The target was the ferrous iron transporter FeoA-like domain-containing protein from Rhodospirillaceae.

Target sequence: MTHLSPQTSQGQTAPVTVRALPLGEAREGDVVRVITFRGGGRAVEELLAAGLTPGRVCSVAGMGPGGAVLVDFEGRRLAIGGNVARDIWVRLVGA

Starting nanobody, numbered sequentially along the chain: QVKLQESGGGLVQPGESLTLSCAVSVRDFDRFALGWYRQAPGKQREMVASINTFGLTSYLDSVKGRFTVSRDNTKNTVKLQMNSLKPEDTAIYYCNALKLGGGNAEDYWGQGTQVTVSS

All structures and outcomes below were computed predictions, and none was tested by experiment.

## Candidate 1: N52H/F54S

The binder with N52H/F54S was predicted to be a weaker hit than the template, meaning the best design so far, initially the starting nanobody. Neither molecule could be placed reliably on the target, so contacts could not explain the cost of these CDR2 substitutions.

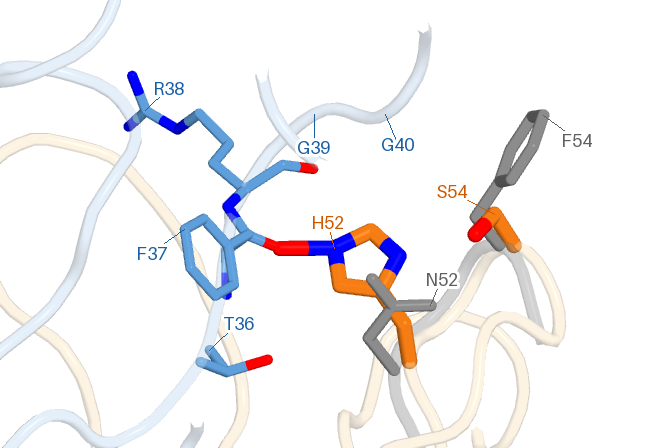
N52H/F54S near target T36 to G40, with old side chains in gray, new ones in orange and target residues in blue. In every panel, a dashed line is a polar contact in that particular model; a bond that most other predictions lack is treated as absent in the text.

## Candidate 2: S58K/L100F

S58K/L100F lowered the predicted affinity. It added a positive charge to CDR2 and an aromatic ring to CDR3, but the binding geometry remained uncertain, and neither substitution could be blamed individually.

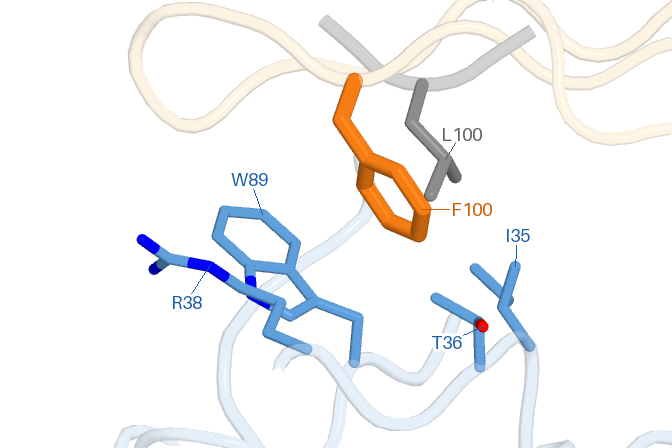
L100F beside target I35, T36, R38 and W89.

## Candidate 3: L56K

Relative to the template, L56K was expected to bind worse. A hydrophobic CDR2 side chain became a charged one, again without a dependable model of the complex to show why that mattered.

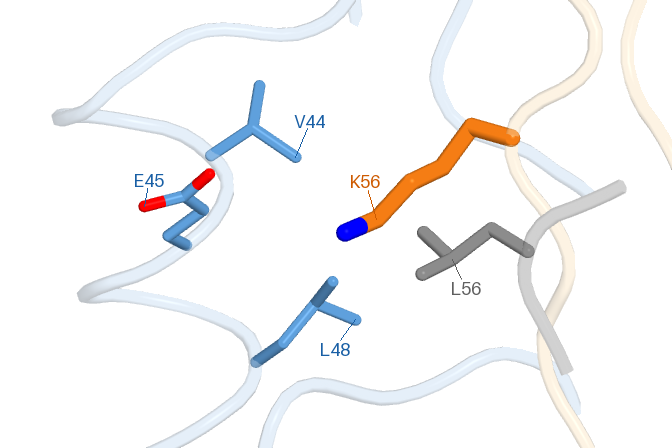
L56K beside target V44, E45 and L48.

## Candidate 4: D107I

D107I far outperformed the template in the predictions. The binder now adopted a defined pose, with I107 in CDR3 resting against target V16 and sharing a backbone hydrogen bond with it. Replacing a charged aspartate with a β-branched residue, which favors an extended backbone, plausibly helped CDR3 pair with this target strand. This candidate became the template.

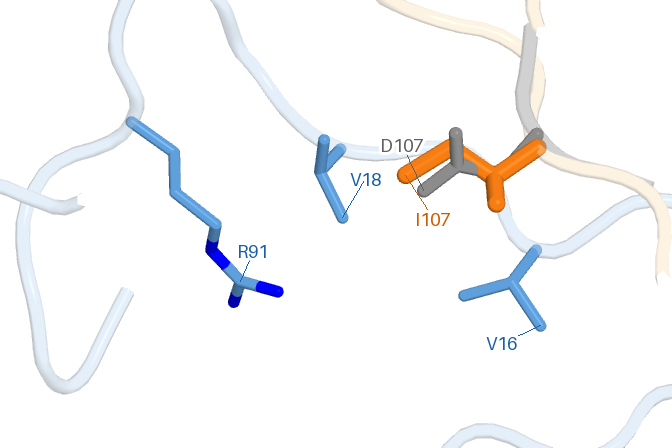
D107I beside target V16, V18 and R91.

## Candidate 5: G103R/N104E

The binder with G103R/N104E was a stronger predicted hit than the template. In CDR3, R103 kept the glycine's backbone hydrogen bond to target A20 and added a salt bridge to E25 and packing against W89. Binder E104 lay against target T17, as the asparagine had. The new contacts suggested a role for arginine, although its effect was not isolated. Both substitutions were carried forward.

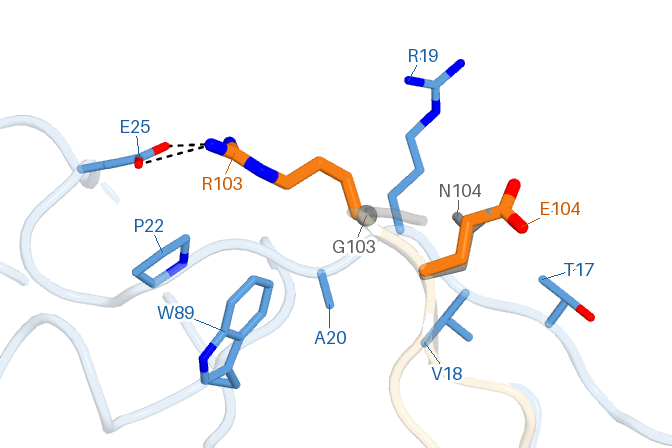
G103R/N104E among target T17, A20, E25 and W89.

## Candidate 6: S58G/G101R

S58G/G101R raised the modelled affinity. Removing the CDR2 serine side chain left only glancing contact with target L48 and T53, but binder S50 now met target P54, and framework K64 hydrogen-bonded to the backbone of target A49. Glycine may have let this surface settle closer. CDR3 position 101 made no lasting contact before or after, though a contribution could not be excluded. Both substitutions entered the template.

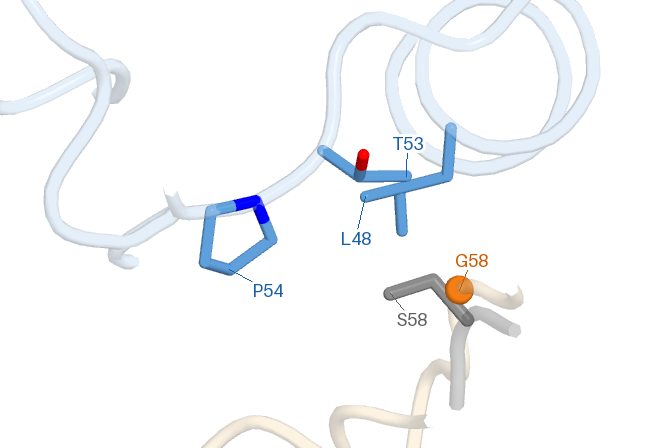
S58G beside target L48, T53 and P54.

## Candidate 7: L100Q

Compared with the template, L100Q was predicted to bind far worse. The CDR3 leucine had nestled against target T36, R38 and W89, whereas glutamine retained only the last two. Binder A105 and I107 also lost packing against target I35 and V16, respectively, and framework W109 lost its hydrogen bond to target T13. A polar amide apparently suited this patch poorly and loosened the surrounding interface.

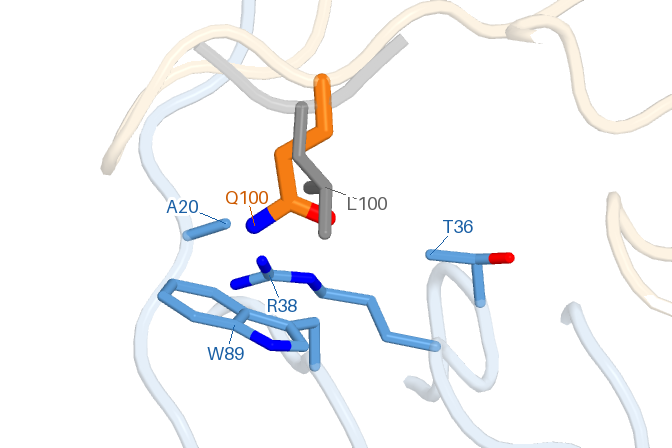
L100Q beside target A20, T36, R38 and W89.

## Candidate 8: G58W/R103Y

The substitution set G58W/R103Y underperformed the template in the calculations. Binder W58 covered target T53 and P54, which lost their contacts with binder M47 and S50. Binder Y103 kept the backbone bond and reached target L21 and P22, but lost W89 and exchanged the E25 salt bridge for a hydrogen bond. The new aromatic contacts seemingly did not repay those they replaced.

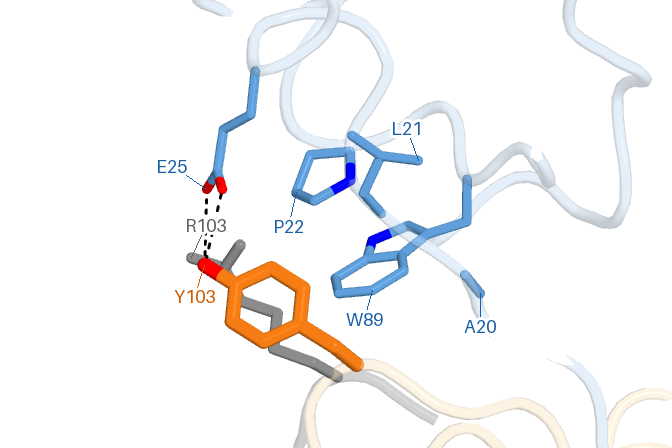
R103Y beside target L21, P22, E25 and W89.

## Candidate 9: N52Q/G102H

The binder with N52Q/G102H was a weaker predicted hit. Binder N52 had hydrogen-bonded to the target backbone at both F37 and G39. Glutamine bonded to T36 and F37 instead, suggesting that its extra length shifted the amide away from G39. CDR3 position 102 only grazed target W89 in either form.

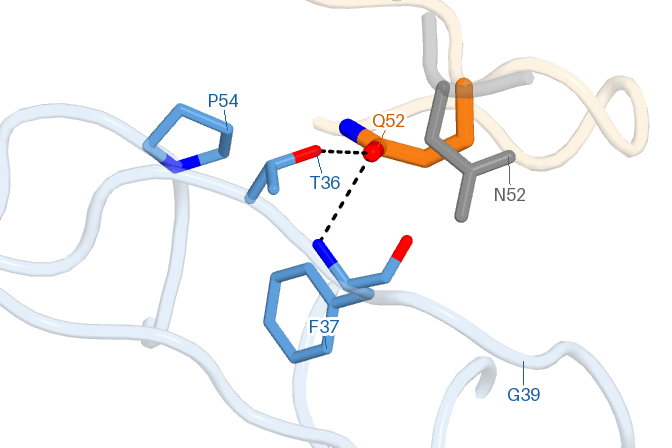
N52Q beside target T36, F37, G39 and P54.

## Candidate 10: L56V/E104L

L56V/E104L left the computed affinity about unchanged, and the template was retained. Binder L56 had touched target G40, V44 and E45, while valine met E45 and L48 on the target helix. Binder L104 kept target T17 and added R19. Both positions appeared tolerant, although opposing effects might have cancelled.

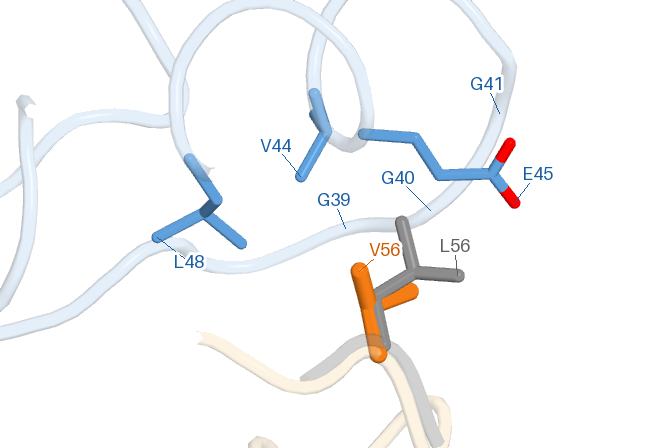
L56V beside target G40, V44, E45 and L48.

## Candidate 11: N52R

Relative to the template, N52R was expected to bind far worse. Arginine still hydrogen-bonded to the backbone of target F37 and G39, but binder F54 lost its packing against target G39 and G40, and binder L56 also left G40. The long, charged side chain probably crowded its neighbors off this glycine-rich loop, so keeping the hydrogen bonds was insufficient.

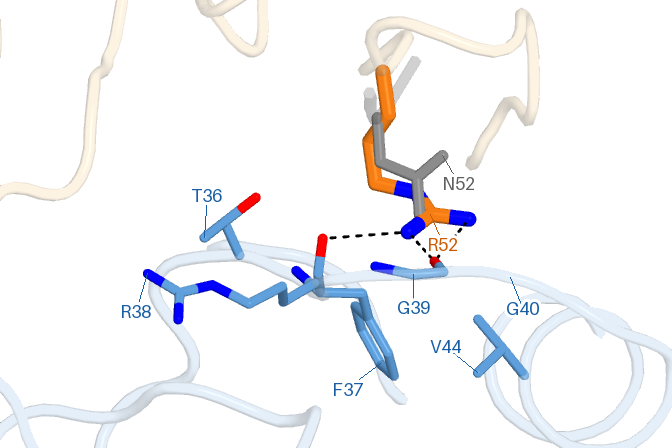
N52R beside target F37, G39, G40 and V44.

## Candidate 12: S50L/I107L

S50L/I107L fell far short of the template in predicted binding. In CDR2, L50 kept target P54 and added L48, while binder K64 lost its bond to target A49. Binder L107 preserved the backbone pairing with target V16 but no longer packed against V16 or V18. Extra bulk at 50, lost β-branching at 107, or both could have been responsible.

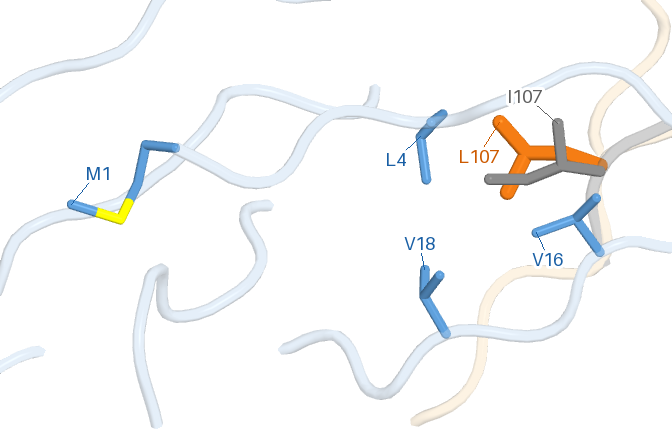
I107L beside target M1, L4, V16 and V18.

## Candidate 13: E106I

The binder with E106I was predicted to be a comparable hit to the template and was not adopted. The CDR3 glutamate had only brushed target V16 and T17, and isoleucine did little more. Binder I107 lost its packing against target V16 and V18 without evident cost.

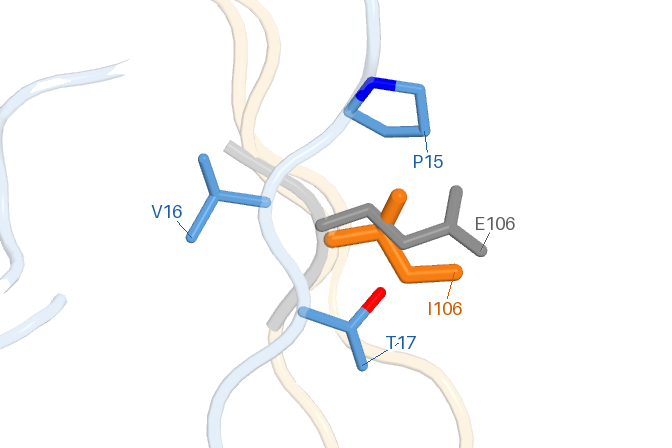
E106I beside target P15, V16 and T17.

## Candidate 14: N52Y/L100W

N52Y/L100W reduced the predicted affinity. Binder Y52 leaned on target F37 and L48 but gave up the asparagine's hydrogen bonds. Binder W100 kept the leucine's partners and extended to target A20 and I35, while binder L98 and A105 lost contact with I35. Broader packing by the rings apparently failed to offset these losses.

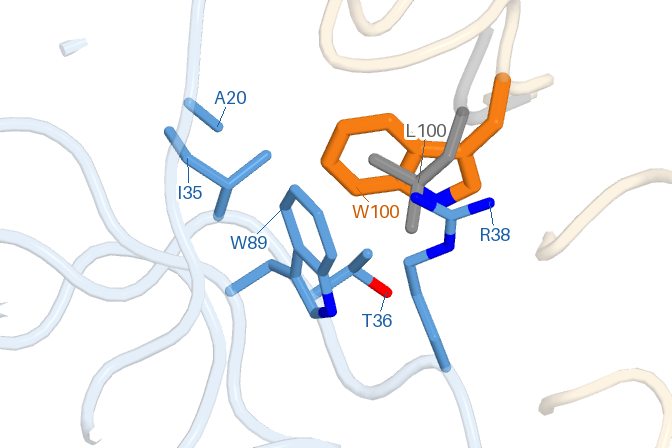
L100W beside target A20, I35, T36, R38 and W89.

## Candidate 15: N52I/A105N

Against the template, N52I/A105N was modelled to bind far worse. No reliable pose remained, so new contacts offered no explanation. Isoleucine could not supply the side-chain hydrogen bonds of binder N52. In CDR3, A105 had paired with the backbone of target V18 and tucked against I35, a hydrophobic setting that may have disfavored a larger, polar residue.

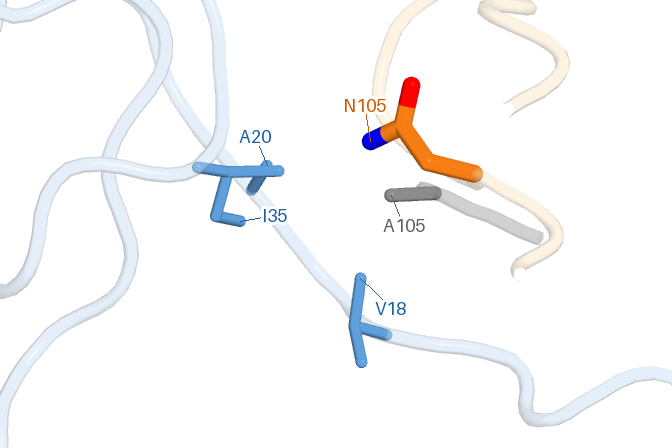
A105N beside target V18, A20 and I35.

## Candidate 16: I107T

I107T roughly matched the template in predicted binding and was not kept. Threonine retained the backbone hydrogen bond to target V16 but lost the packing against V16 and V18. Because threonine is also uncharged and β-branched, the earlier gain from D107I probably owed more to strand preference or removal of charge than to hydrophobic contact.

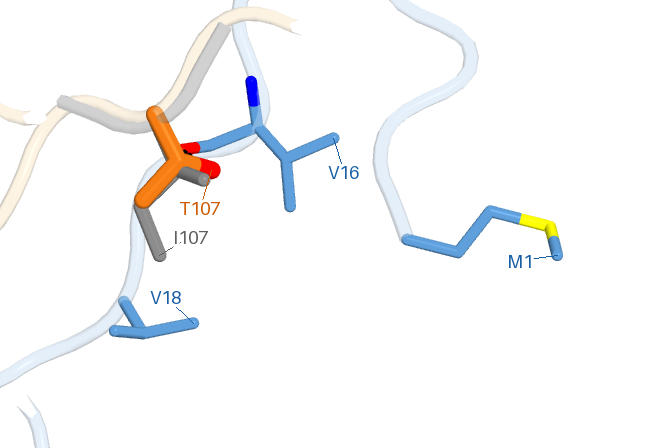
I107T beside target M1, V16 and V18.

## Candidate 17: N52S/F54S

The binder with N52S/F54S was a weaker computed hit than the template. Binder S52 scarcely reached target F37 and lost the asparagine's hydrogen bonds. Binder S54 bonded to the backbone of target G39 but lacked the ring that had covered G39 and G40. The serines were probably too small to replace these interactions.

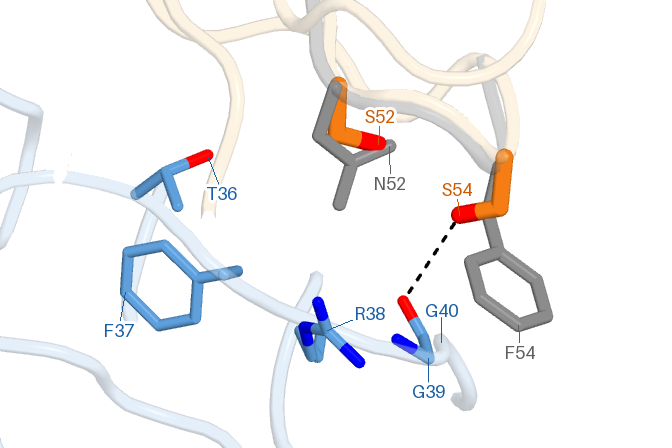
N52S/F54S beside target T36 to G40.

## Candidate 18: E104L/E106D

E104L/E106D kept the expected affinity about the same, so the template stood. Binder L104 again added target R19 to its T17 contact, and binder D106 turned a light touch on T17 into a hydrogen bond. Binder Y108 gained target A14, while I107 lost packing against target V16. The added contacts brought no clear net benefit.

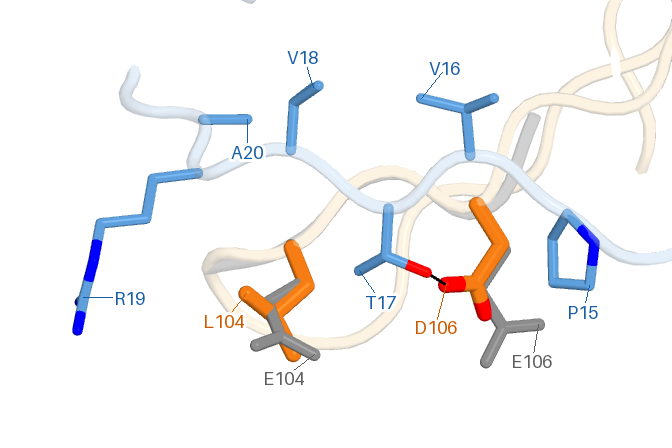
E104L/E106D along target P15 to A20.

## The final design

Candidate 6 was the best overall. It carried S58G/G101R/G103R/N104E/D107I, had a confidently modelled interface and was predicted to bind far better than the starting nanobody.

Final sequence: QVKLQESGGGLVQPGESLTLSCAVSVRDFDRFALGWYRQAPGKQREMVASINTFGLTGYLDSVKGRFTVSRDNTKNTVKLQMNSLKPEDTAIYYCNALKLRGREAEIYWGQGTQVTVSS

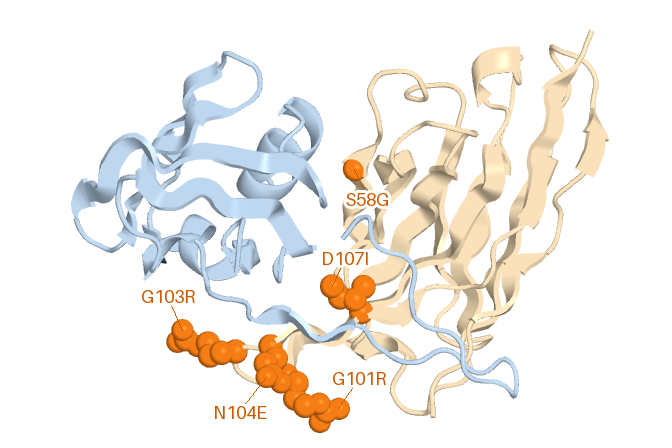
The final complex, with the target in pale blue, the binder in pale orange and side chains that differ from the start as orange spheres.

The predictions favored a CDR3 whose backbone at positions 103, 105 and 107 paired with target A20, V18 and V16. An uncharged, β-branched residue suited binder position 107, and leucine at 100 suited the target patch of T36, R38 and W89. The best design also had a small alanine at 105 and an arginine at 103 reaching target E25, though neither was varied alone. Binder positions 104 and 106 accepted both acidic and hydrophobic side chains.

In CDR2, the predictions favored N52 bonding to the target backbone at F37 and G39, with binder F54 and an aliphatic residue at 56 covering the adjoining loop and helix. Every candidate that replaced N52 fared worse. The clearest features to avoid in the binder were aspartate at 107, glutamine at 100 and arginine at 52, while paired substitutions also cautioned against bulk at 50 and 58.